Scientist: The starting design is a 63-residue minibinder against a hydrogenase maturation protease from Verrucomicrobiota.

The target sequence is MRAIIGGVGYINLSDSSVGPIAVDALKNEPWPEHVKVDDLSYGPISVVHNFVEASPRYERMILITAADFGAKPPALRWHRWPAILPNPEEVQARVVEAATGVIDWKNLLVILQQFEVLPGEVYVLAVQPVKTDFGMNLSPGVAALLPEILRMARELALGNISETNATQPSAVQA

The binder starts as SPMTEEEIRALVERQAERIKRLSEEKGMDPKEVAREQIMSMGAASGDVELALKILEILLKIFQ

This is the structural model for those sequences.
């Protein structure tokens, strides 16, 4: 199954950089030919072009990002993204926001879906951040989660964990 | 505690390299890429004053 592990976030905004940092580390690992690892922290329309040109098209995507899922930080969990396209007004608002340079994981997924290149299986590996102000480093708590982030991303990409055969991961505290 | 001048310099150097690469890939003016990215980061971080300081330095680098 053709898979991509993508990272999205703001380099230099502390824990908001966990996606890019994680994929940089993952790129140093050996991967089978059907798994791509890439930093997707650029304009979503350019990501659409990247996905259109993939041959074969990506069928599974693991997206690593900082996100607010209401947990006490630091926390890590994954969920399957429901491929439900929002109403046209929301799609338009997300396209406009992306055009201003905002990097947002939901904007990316909605735009990929709008342009019909979103993979059929999308897993979001989300990190509840401790610190998102200017800073080059992950907070100690999020940094302590990095080995687990890399392991989960690998297992999801290889199909060893899925919504049908996995216990929902508990929030991992540092 | 606020970032030191050394930390700001290191951050700016990393940001400048990323902007240079992106501007070359998109065929854009690196000053325009810098304005978009840094203003977005200012909003996302809640520290617009530091973002503007970083942007000022980046604009000098790219001129």
């Amino acid at each position: 199954m053709r898979a991509i592990i993508g990272g999205v976030g703001y380099i230099n905004l502390s824990d908001s950089s966990v996606g890019p940092i994680a994929v940089d580390a993952l790129k140093n690992e050996p991967w089978p030919e059907h798994v791509k690892v890439d930093d997707l922290s650029y304009g979503p329309i350019s990501v659409v072009h990247n996905f259109v040109e993939a041959s074969p098209r990506y069928e599974r995507m693991i997206l690593i990002t900082a996100a607010d899922f209401g947990a006490k930080p630091p926390a890590l969990r994954w969920h399957r993204w429901p491929a439900i396209l929002p109403n046209p007004e929301e799609v338009q608002a997300r396209v406009v926001e992306a055009a201003t340079g905002v990097i947002d994981w939901k904007n990316l997924l909605v735009i990929l879906q709008q342009f019909e290149v979103l993979p059929g299986e999308v897993y979001v590996l989300a990190v509840q951040p401790v610190k998102t102000d200017f800073g080059m480093n992950l907070s100690p708590g999020v940094a302590a989660l990095l080995p687990e982030i890399l392991r989960m991303a690998r297992e999801l990409a290889l199909g060893n964990i899925s919504e049908t055969n996995a216990t929902q991961p508990s929030a991992v505290q540092a | 505690s606020p970032m030191t001048e050394e930390e700001i310099r290191a951050l700016v150097e990393r940001q400048a390299e990323r902007i240079k690469r992106l501007s070359e890939e998109k065929g854009m003016d690196p000053k325009e890429v810098a304005r978009e990215q840094i203003m977005s980061m200012g909003a996302a971080s809640g520290d617009v004053e530091l973002a503007l300081k970083i942007l000022e330095i980046l604009l000098k680098i790219f001129q």

How does it sit?

Colleague: Its first helix lies along the target's Ile11, Asn12 and Met136 and reaches Asp39. Its second covers the target's Tyr10, Leu13 and Gly101, and all three helices meet the target's Phe134. The structures and effects here are computed, not measured, with each prediction assessed at the interface. Every mutant is compared with the template, the best design so far.

Scientist: Take R18Y with L22M, in the binder's first helix. Arg18 touches the target's Ile11 and forms a salt bridge with Asp39, while Leu22 grazes its Tyr42.

Colleague: The modelled interaction gets much stronger, and this becomes the template. Tyr18 rests against the target's Ile11 and Asp39, hydrogen-bonding to the latter, and Met22 spreads over Asp39, Ser41 and Tyr42. Broader coverage probably helps, though this mutant cannot divide the credit.

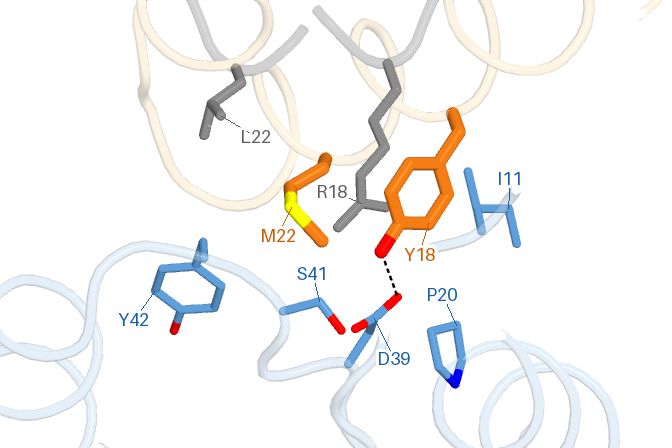
R18Y and L22M near target Ile11, Asp39, Ser41 and Tyr42, with old side chains gray, new ones orange and target residues blue. Each close-up shows one of several predicted models, with close polar atoms joined by dashes; the text goes by what most predictions agree on, which may be fewer bonds.

Scientist: What about L11E with Q15I? Leu11 contacts the target's Asn12, Phe134 and Met136, and both its backbone and Gln15 hydrogen-bond to Asn12.

Colleague: Computed binding falls sharply. The binder shifts, both new residues touch only the target's Met136, and binder Arg14 also loses Asn12. A charge in a greasy patch and the loss of a polar partner could each contribute.

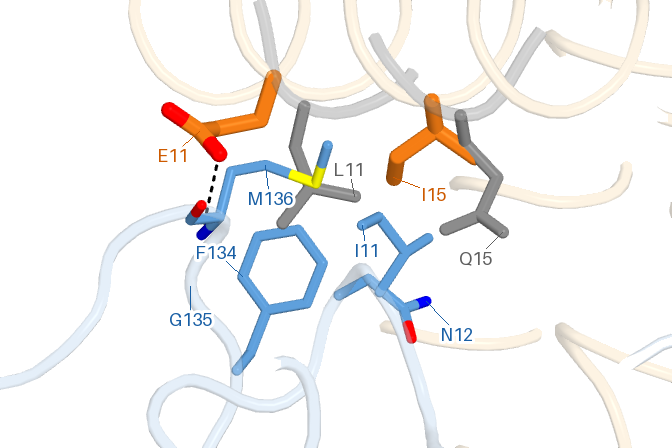
L11E and Q15I near target Asn12, Phe134 and Met136.

Scientist: And K26Y with S40M? Lys26 pairs with the target's Asp38 and touches Tyr42. Ser40, in the second helix, hydrogen-bonds to the target's Tyr10 and Gly101 backbone.

Colleague: The calculation disfavors the pair. Tyr26 trades the salt bridge for a hydrogen bond, and Met40 touches the target's Tyr10 and Gly101 loop without hydrogen-bonding. Either polar loss might be responsible.

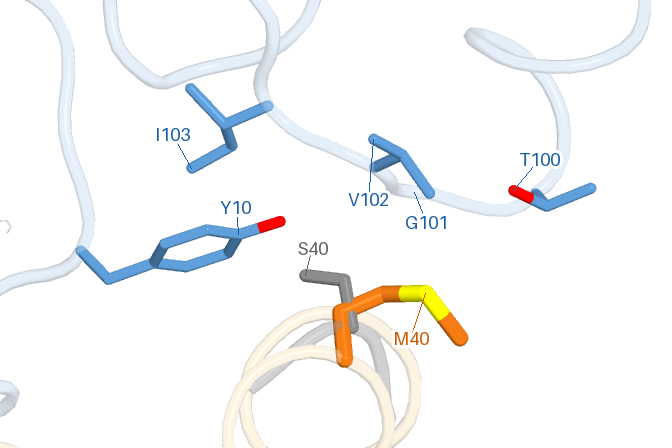
S40M beside target Tyr10, Thr100, Gly101 and Val102.

Scientist: Ile38, in the second helix, has no consistent contact with the target. What does I38M do?

Colleague: Computed binding goes up, so Met38 joins the template. It reaches the target's Phe134, probably because methionine is longer and more flexible. Nearby, binder Glu36 gains a hydrogen bond to the target's Gly43 backbone, while Ser40 loses its bond to Tyr10.

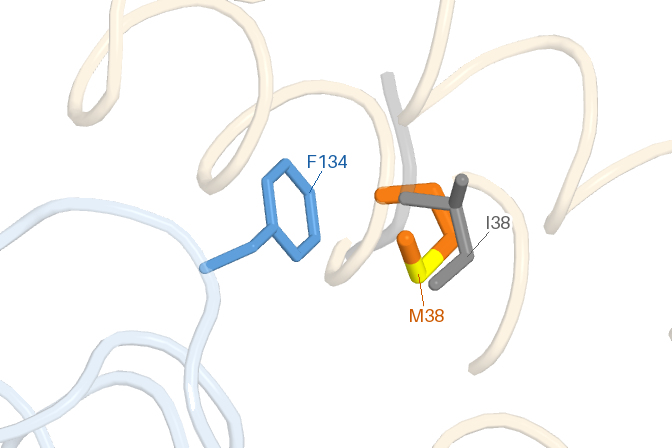
I38M beside target Phe134.

Scientist: Consider R14G. Arg14 lies against the target's Ile11 and Met136 and hydrogen-bonds to Asn12 and the Met136 backbone.

Colleague: The modelled interaction gets weaker. Glycine only skims the target's Asn12. The arginine seems to bridge two target loops, and glycine may also loosen the helix.

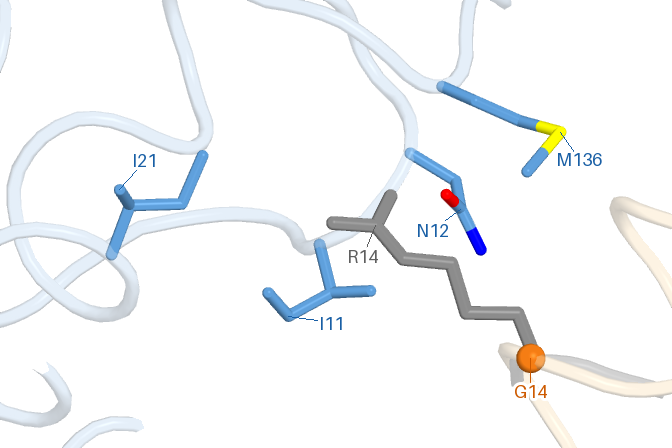
R14G near target Ile11, Asn12 and Met136.

Scientist: How about M3F with Q15M? Met3, in the binder's opening loop, brushes the target's Phe134, and Gln15 hydrogen-bonds to its Asn12.

Colleague: Computed binding goes down. Phe3 meets the target's Phe134, but binder Leu11 loses that contact. Met15 touches the target's Ile11 and Asn12 without a hydrogen bond. The added nonpolar contact apparently cannot cover the losses.

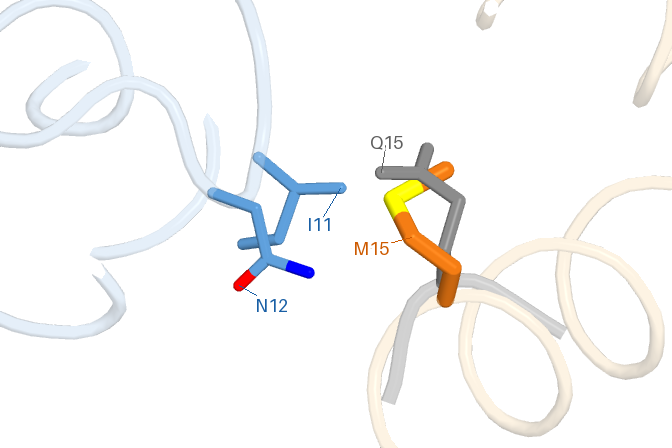
Q15M beside target Ile11 and Asn12.

Scientist: Suppose K26R comes with M41A. Lys26 pairs with the target's Asp38, and Met41, in the second helix, touches its Tyr10, Asn12, Leu13 and Phe134.

Colleague: Computed binding is about level, and the template stays. Arg26 keeps the salt bridge, and Ala41 keeps all those neighbors except Asn12. Much of methionine's length seems dispensable here.

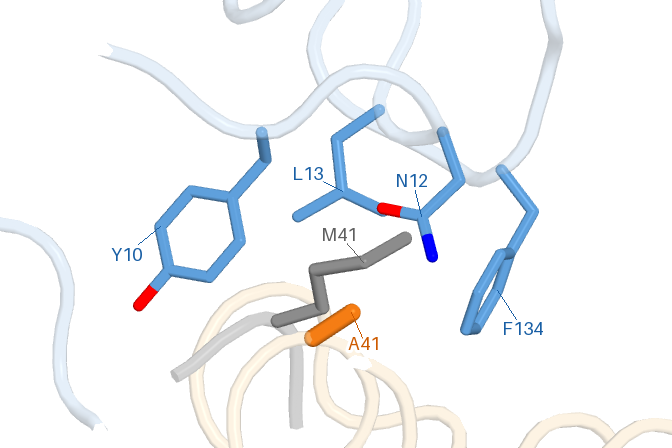
M41A among target Tyr10, Asn12, Leu13 and Phe134.

Scientist: What of Q15L with K26E? The old residues bond to the target's Asn12 and Asp38, respectively.

Colleague: This mutant is strongly disfavored by the calculation. Leu15 hardly reaches the target's Ile11 and Asn12, and Glu26 hydrogen-bonds to its Ser46 instead of pairing with Asp38. Charge repulsion plausibly compounds the lost bond to Asn12.

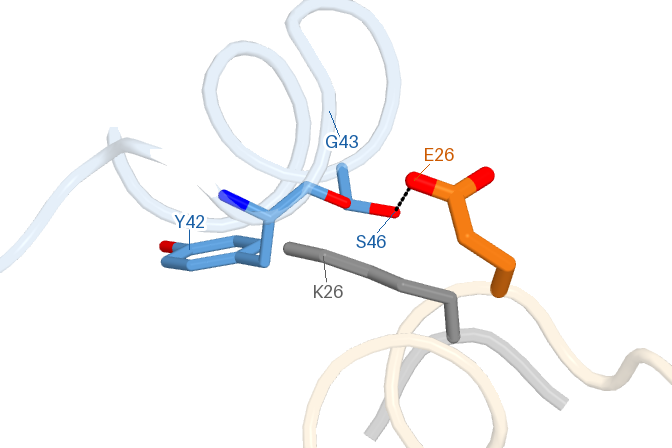
K26E near target Tyr42, Gly43 and Ser46, with the old binder overlaid on the new pose.

Scientist: And K26R alone, replacing the lysine that meets the target's Asp38 and Tyr42?

Colleague: The modelled interaction is essentially unchanged, so lysine stays. Arginine makes both contacts, suggesting that either positive side chain serves.

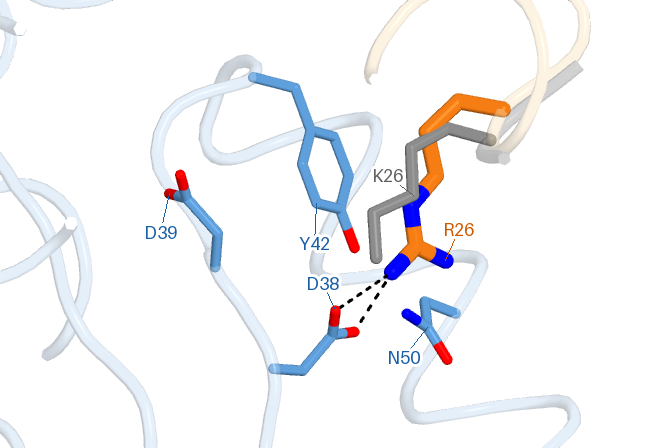
K26R near target Asp38 and Tyr42.

Scientist: M22L restores the original leucine where methionine covers the target's Asp39, Ser41 and Tyr42. What follows?

Colleague: Computed binding hardly moves, and Met22 remains. Leucine loses the target's Ser41 but keeps the other two. That suggests Tyr18 supplies most of the gain from R18Y with L22M.

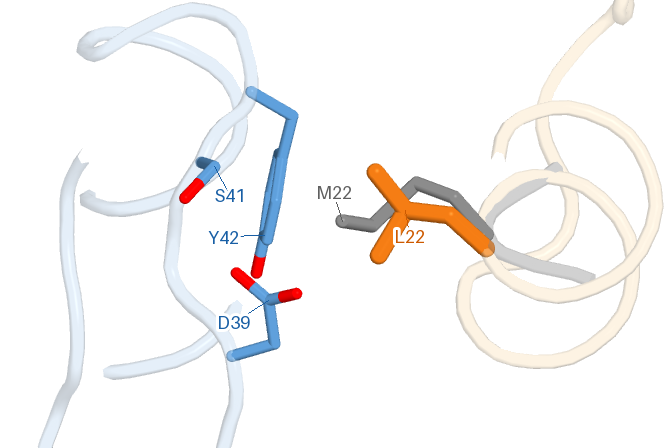
M22L beside target Asp39, Ser41 and Tyr42.

Scientist: Take R21G with A51F. Arg21, in the first helix, only grazes the target's Asp24, as Ala51, in the third, does its Phe134.

Colleague: The modelled interaction gets much weaker. Gly21 has no lasting contact, Phe51 just brushes the target's Leu13, and binder Leu11 loses its hydrogen bond to Asn12 and contact with Met136. The substituted residues' contacts explain little, but glycine in a helix or a crowded ring could disturb the fold.

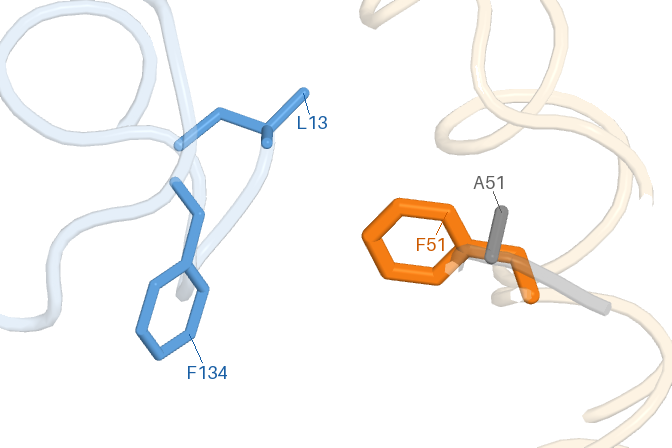
A51F near target Leu13 and Phe134.

Scientist: How does Y18F with K26R fare? Tyr18 touches the target's Ile11 and hydrogen-bonds to Asp39, and Lys26 pairs with its Asp38.

Colleague: Computed binding drops steeply. Phe18 leaves the target's Asp39 for Ser41 and Tyr42, and Arg26 makes no salt bridge. Since K26R alone is neutral, the missing tyrosine hydroxyl is the likely cause.

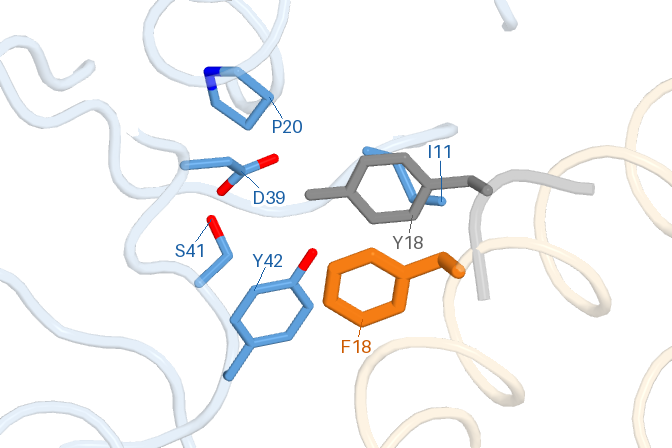
Y18F near target Ile11, Asp39, Ser41 and Tyr42.

Scientist: What about M41P, where methionine meets the target's Tyr10, Asn12, Leu13 and Phe134?

Colleague: The calculation heavily disfavors it. Pro41 touches only the target's Val102, and binder Ala44 loses Tyr10. With alanine tolerated here, proline's distortion of the helix is a better explanation than its size.

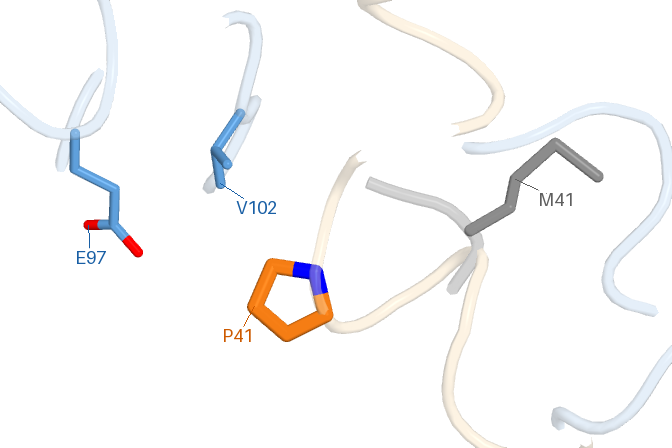
M41P near target Glu97 and Val102, with the old binder overlaid on the new pose.

Scientist: Now L11F with M41A. Leu11 lies against the target's Asn12, Phe134 and Met136, and Met41 also meets the first two.

Colleague: The modelled interaction gets stronger, and both substitutions enter the template. Phe11 keeps those neighbors and adds the target's Gly135, though the backbone hydrogen bond to Asn12 goes. Ala41 still touches the target's Tyr10, Leu13 and Phe134, and binder Arg14 switches from Asn12 to Asn137. M41A looks neutral alongside K26R, so the ring probably drives the gain, perhaps using room that alanine frees.

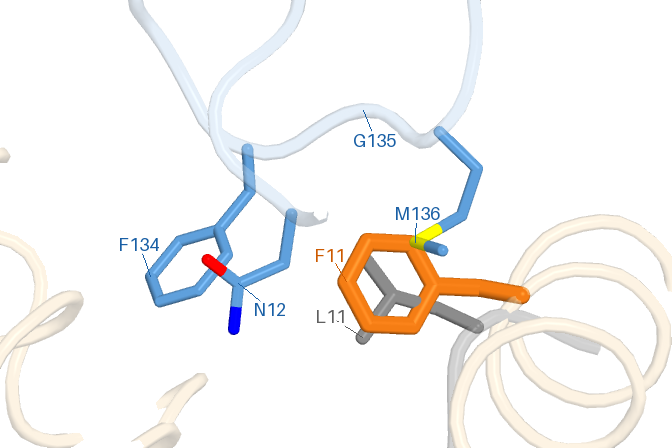
L11F against target Asn12, Phe134, Gly135 and Met136.

Scientist: And A44L with A51P? Ala44, in the second helix, touches the target's Tyr10, and Ala51 its Phe134.

Colleague: Computed binding goes far down. Leu44 adds the target's Leu13 and Pro51 keeps Phe134, but binder Ala41 loses Tyr10 and Ser45 loses Phe134. Leucine may wedge the surfaces apart, or proline may strain the third helix.

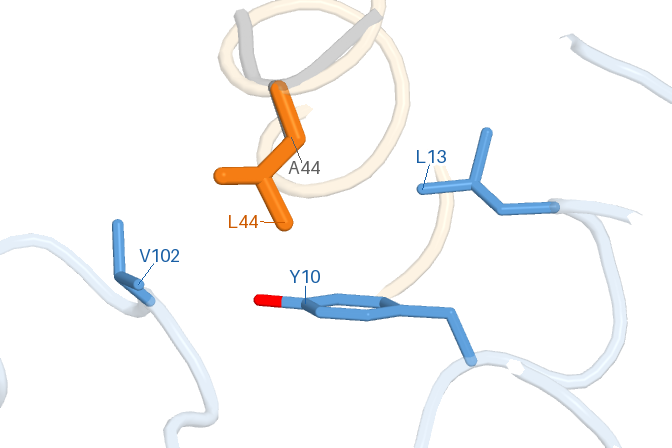
A44L near target Tyr10, Leu13 and Val102.

Scientist: What does S40L do? In this template, Ser40 hydrogen-bonds to the target's Tyr10 and Gly101 backbone.

Colleague: It is disfavored by the calculation. Leucine touches both, plus Val102, but forms neither bond, and binder Ala41 and Ala44 lose the target's Tyr10. As with Met40, a bulky nonpolar group seems ill suited to this tight, polar spot.

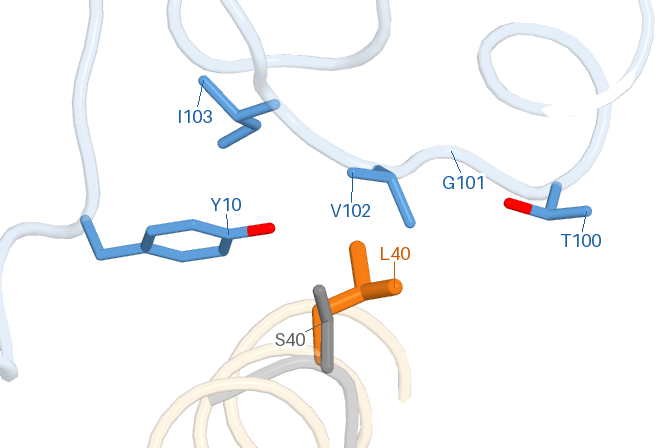
S40L beside target Tyr10, Gly101 and Val102.

Scientist: Consider R14Y with S45T. Arg14 hydrogen-bonds to the target's Asn137 and Met136 backbone, and Ser45, in the second helix, touches its Phe134.

Colleague: The modelled interaction weakens. Tyr14 lies against the target's Ile11, Asn12 and Met136 without those bonds, while Thr45 adds Leu13. Losing arginine's bonds would fit the R14G result, though threonine may share the blame.

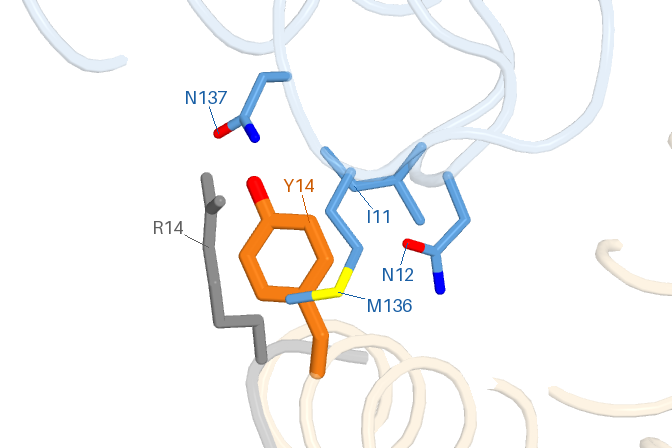
R14Y near target Ile11, Asn12, Met136 and Asn137.

Scientist: How about E36N with L50V? Glu36, in the second helix, touches the target's Gly101, and Leu50, in the third, its Phe134.

Colleague: Computed binding declines. Both contacts persist, and Asn36 adds a hydrogen bond to the target's Tyr42 backbone. However, binder Met38 loses Phe134 and Ser40 loses its bond to Gly101, so the cost may be indirect.

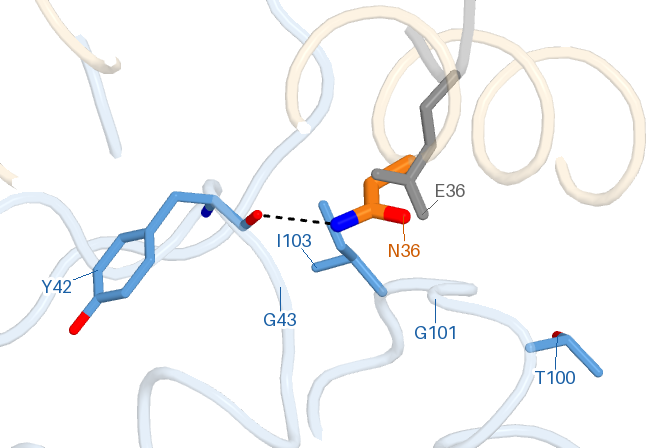
E36N near target Tyr42 and Gly101.

Scientist: And F11Y with Y18M? Phe11 sits against the target's Asn12 and residues Phe134 to Met136, while Tyr18 touches its Ile11 and bonds to Asp39.

Colleague: The calculation strongly disfavors this mutant. It yields no reliable placement of the binder, so its contacts cannot be read. Losing the hydroxyl at 18 or burying one at 11 might be responsible.

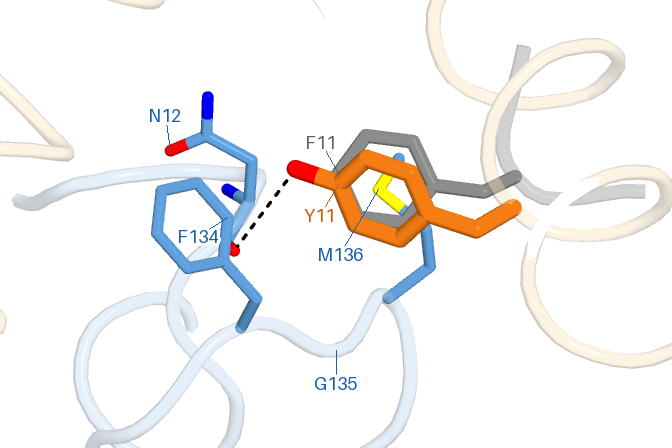
F11Y near target Asn12, Phe134, Gly135 and Met136.

Scientist: Which design comes out best overall?

Colleague: The template carrying L11F, R18Y, L22M, I38M and M41A. Its computed binding is far above the starting design's, and its interface is predicted with confidence.

Its sequence is SPMTEEEIRAFVERQAEYIKRMSEEKGMDPKEVAREQMMSAGAASGDVELALKILEILLKIFQ

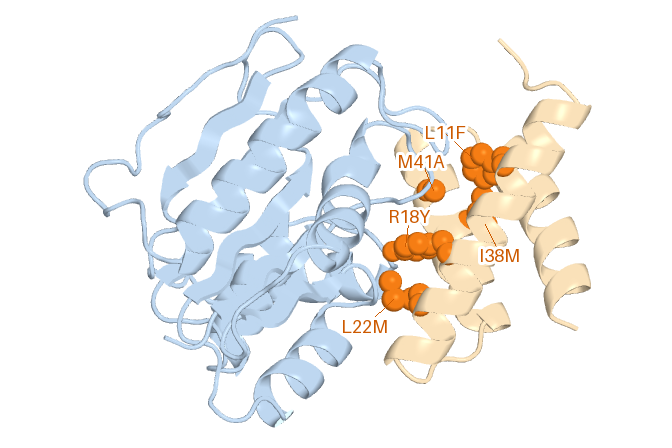
The final complex, with the target pale blue, the binder pale orange and side chains that differ from the start as orange spheres.

Scientist: So what does this target want from a binder?

Colleague: The predictions favor nonpolar cover around the target's Phe134 and Met136, from phenylalanine at binder position 11 and methionine at 38, helped by Leu50 and Ala51. Beside that patch they favor specific polar partners: binder Arg14 for the target's Met136 backbone and Asn137, Gln15 for Asn12, Tyr18 for Asp39, and lysine or arginine at 26 for Asp38. Binder position 22 accepts methionine or leucine. Against the target's Tyr10, small residues fit, with serine at binder position 40 and alanine at 41 and 44.

They disfavor bulk at 40, glycine or proline within the helices, and trading hydrogen bonds for extra nonpolar contact at 14, 15 or 18. Negative charge at 11 or 26 also looks unwelcome, though that, like several of these preferences, is inferred from paired substitutions.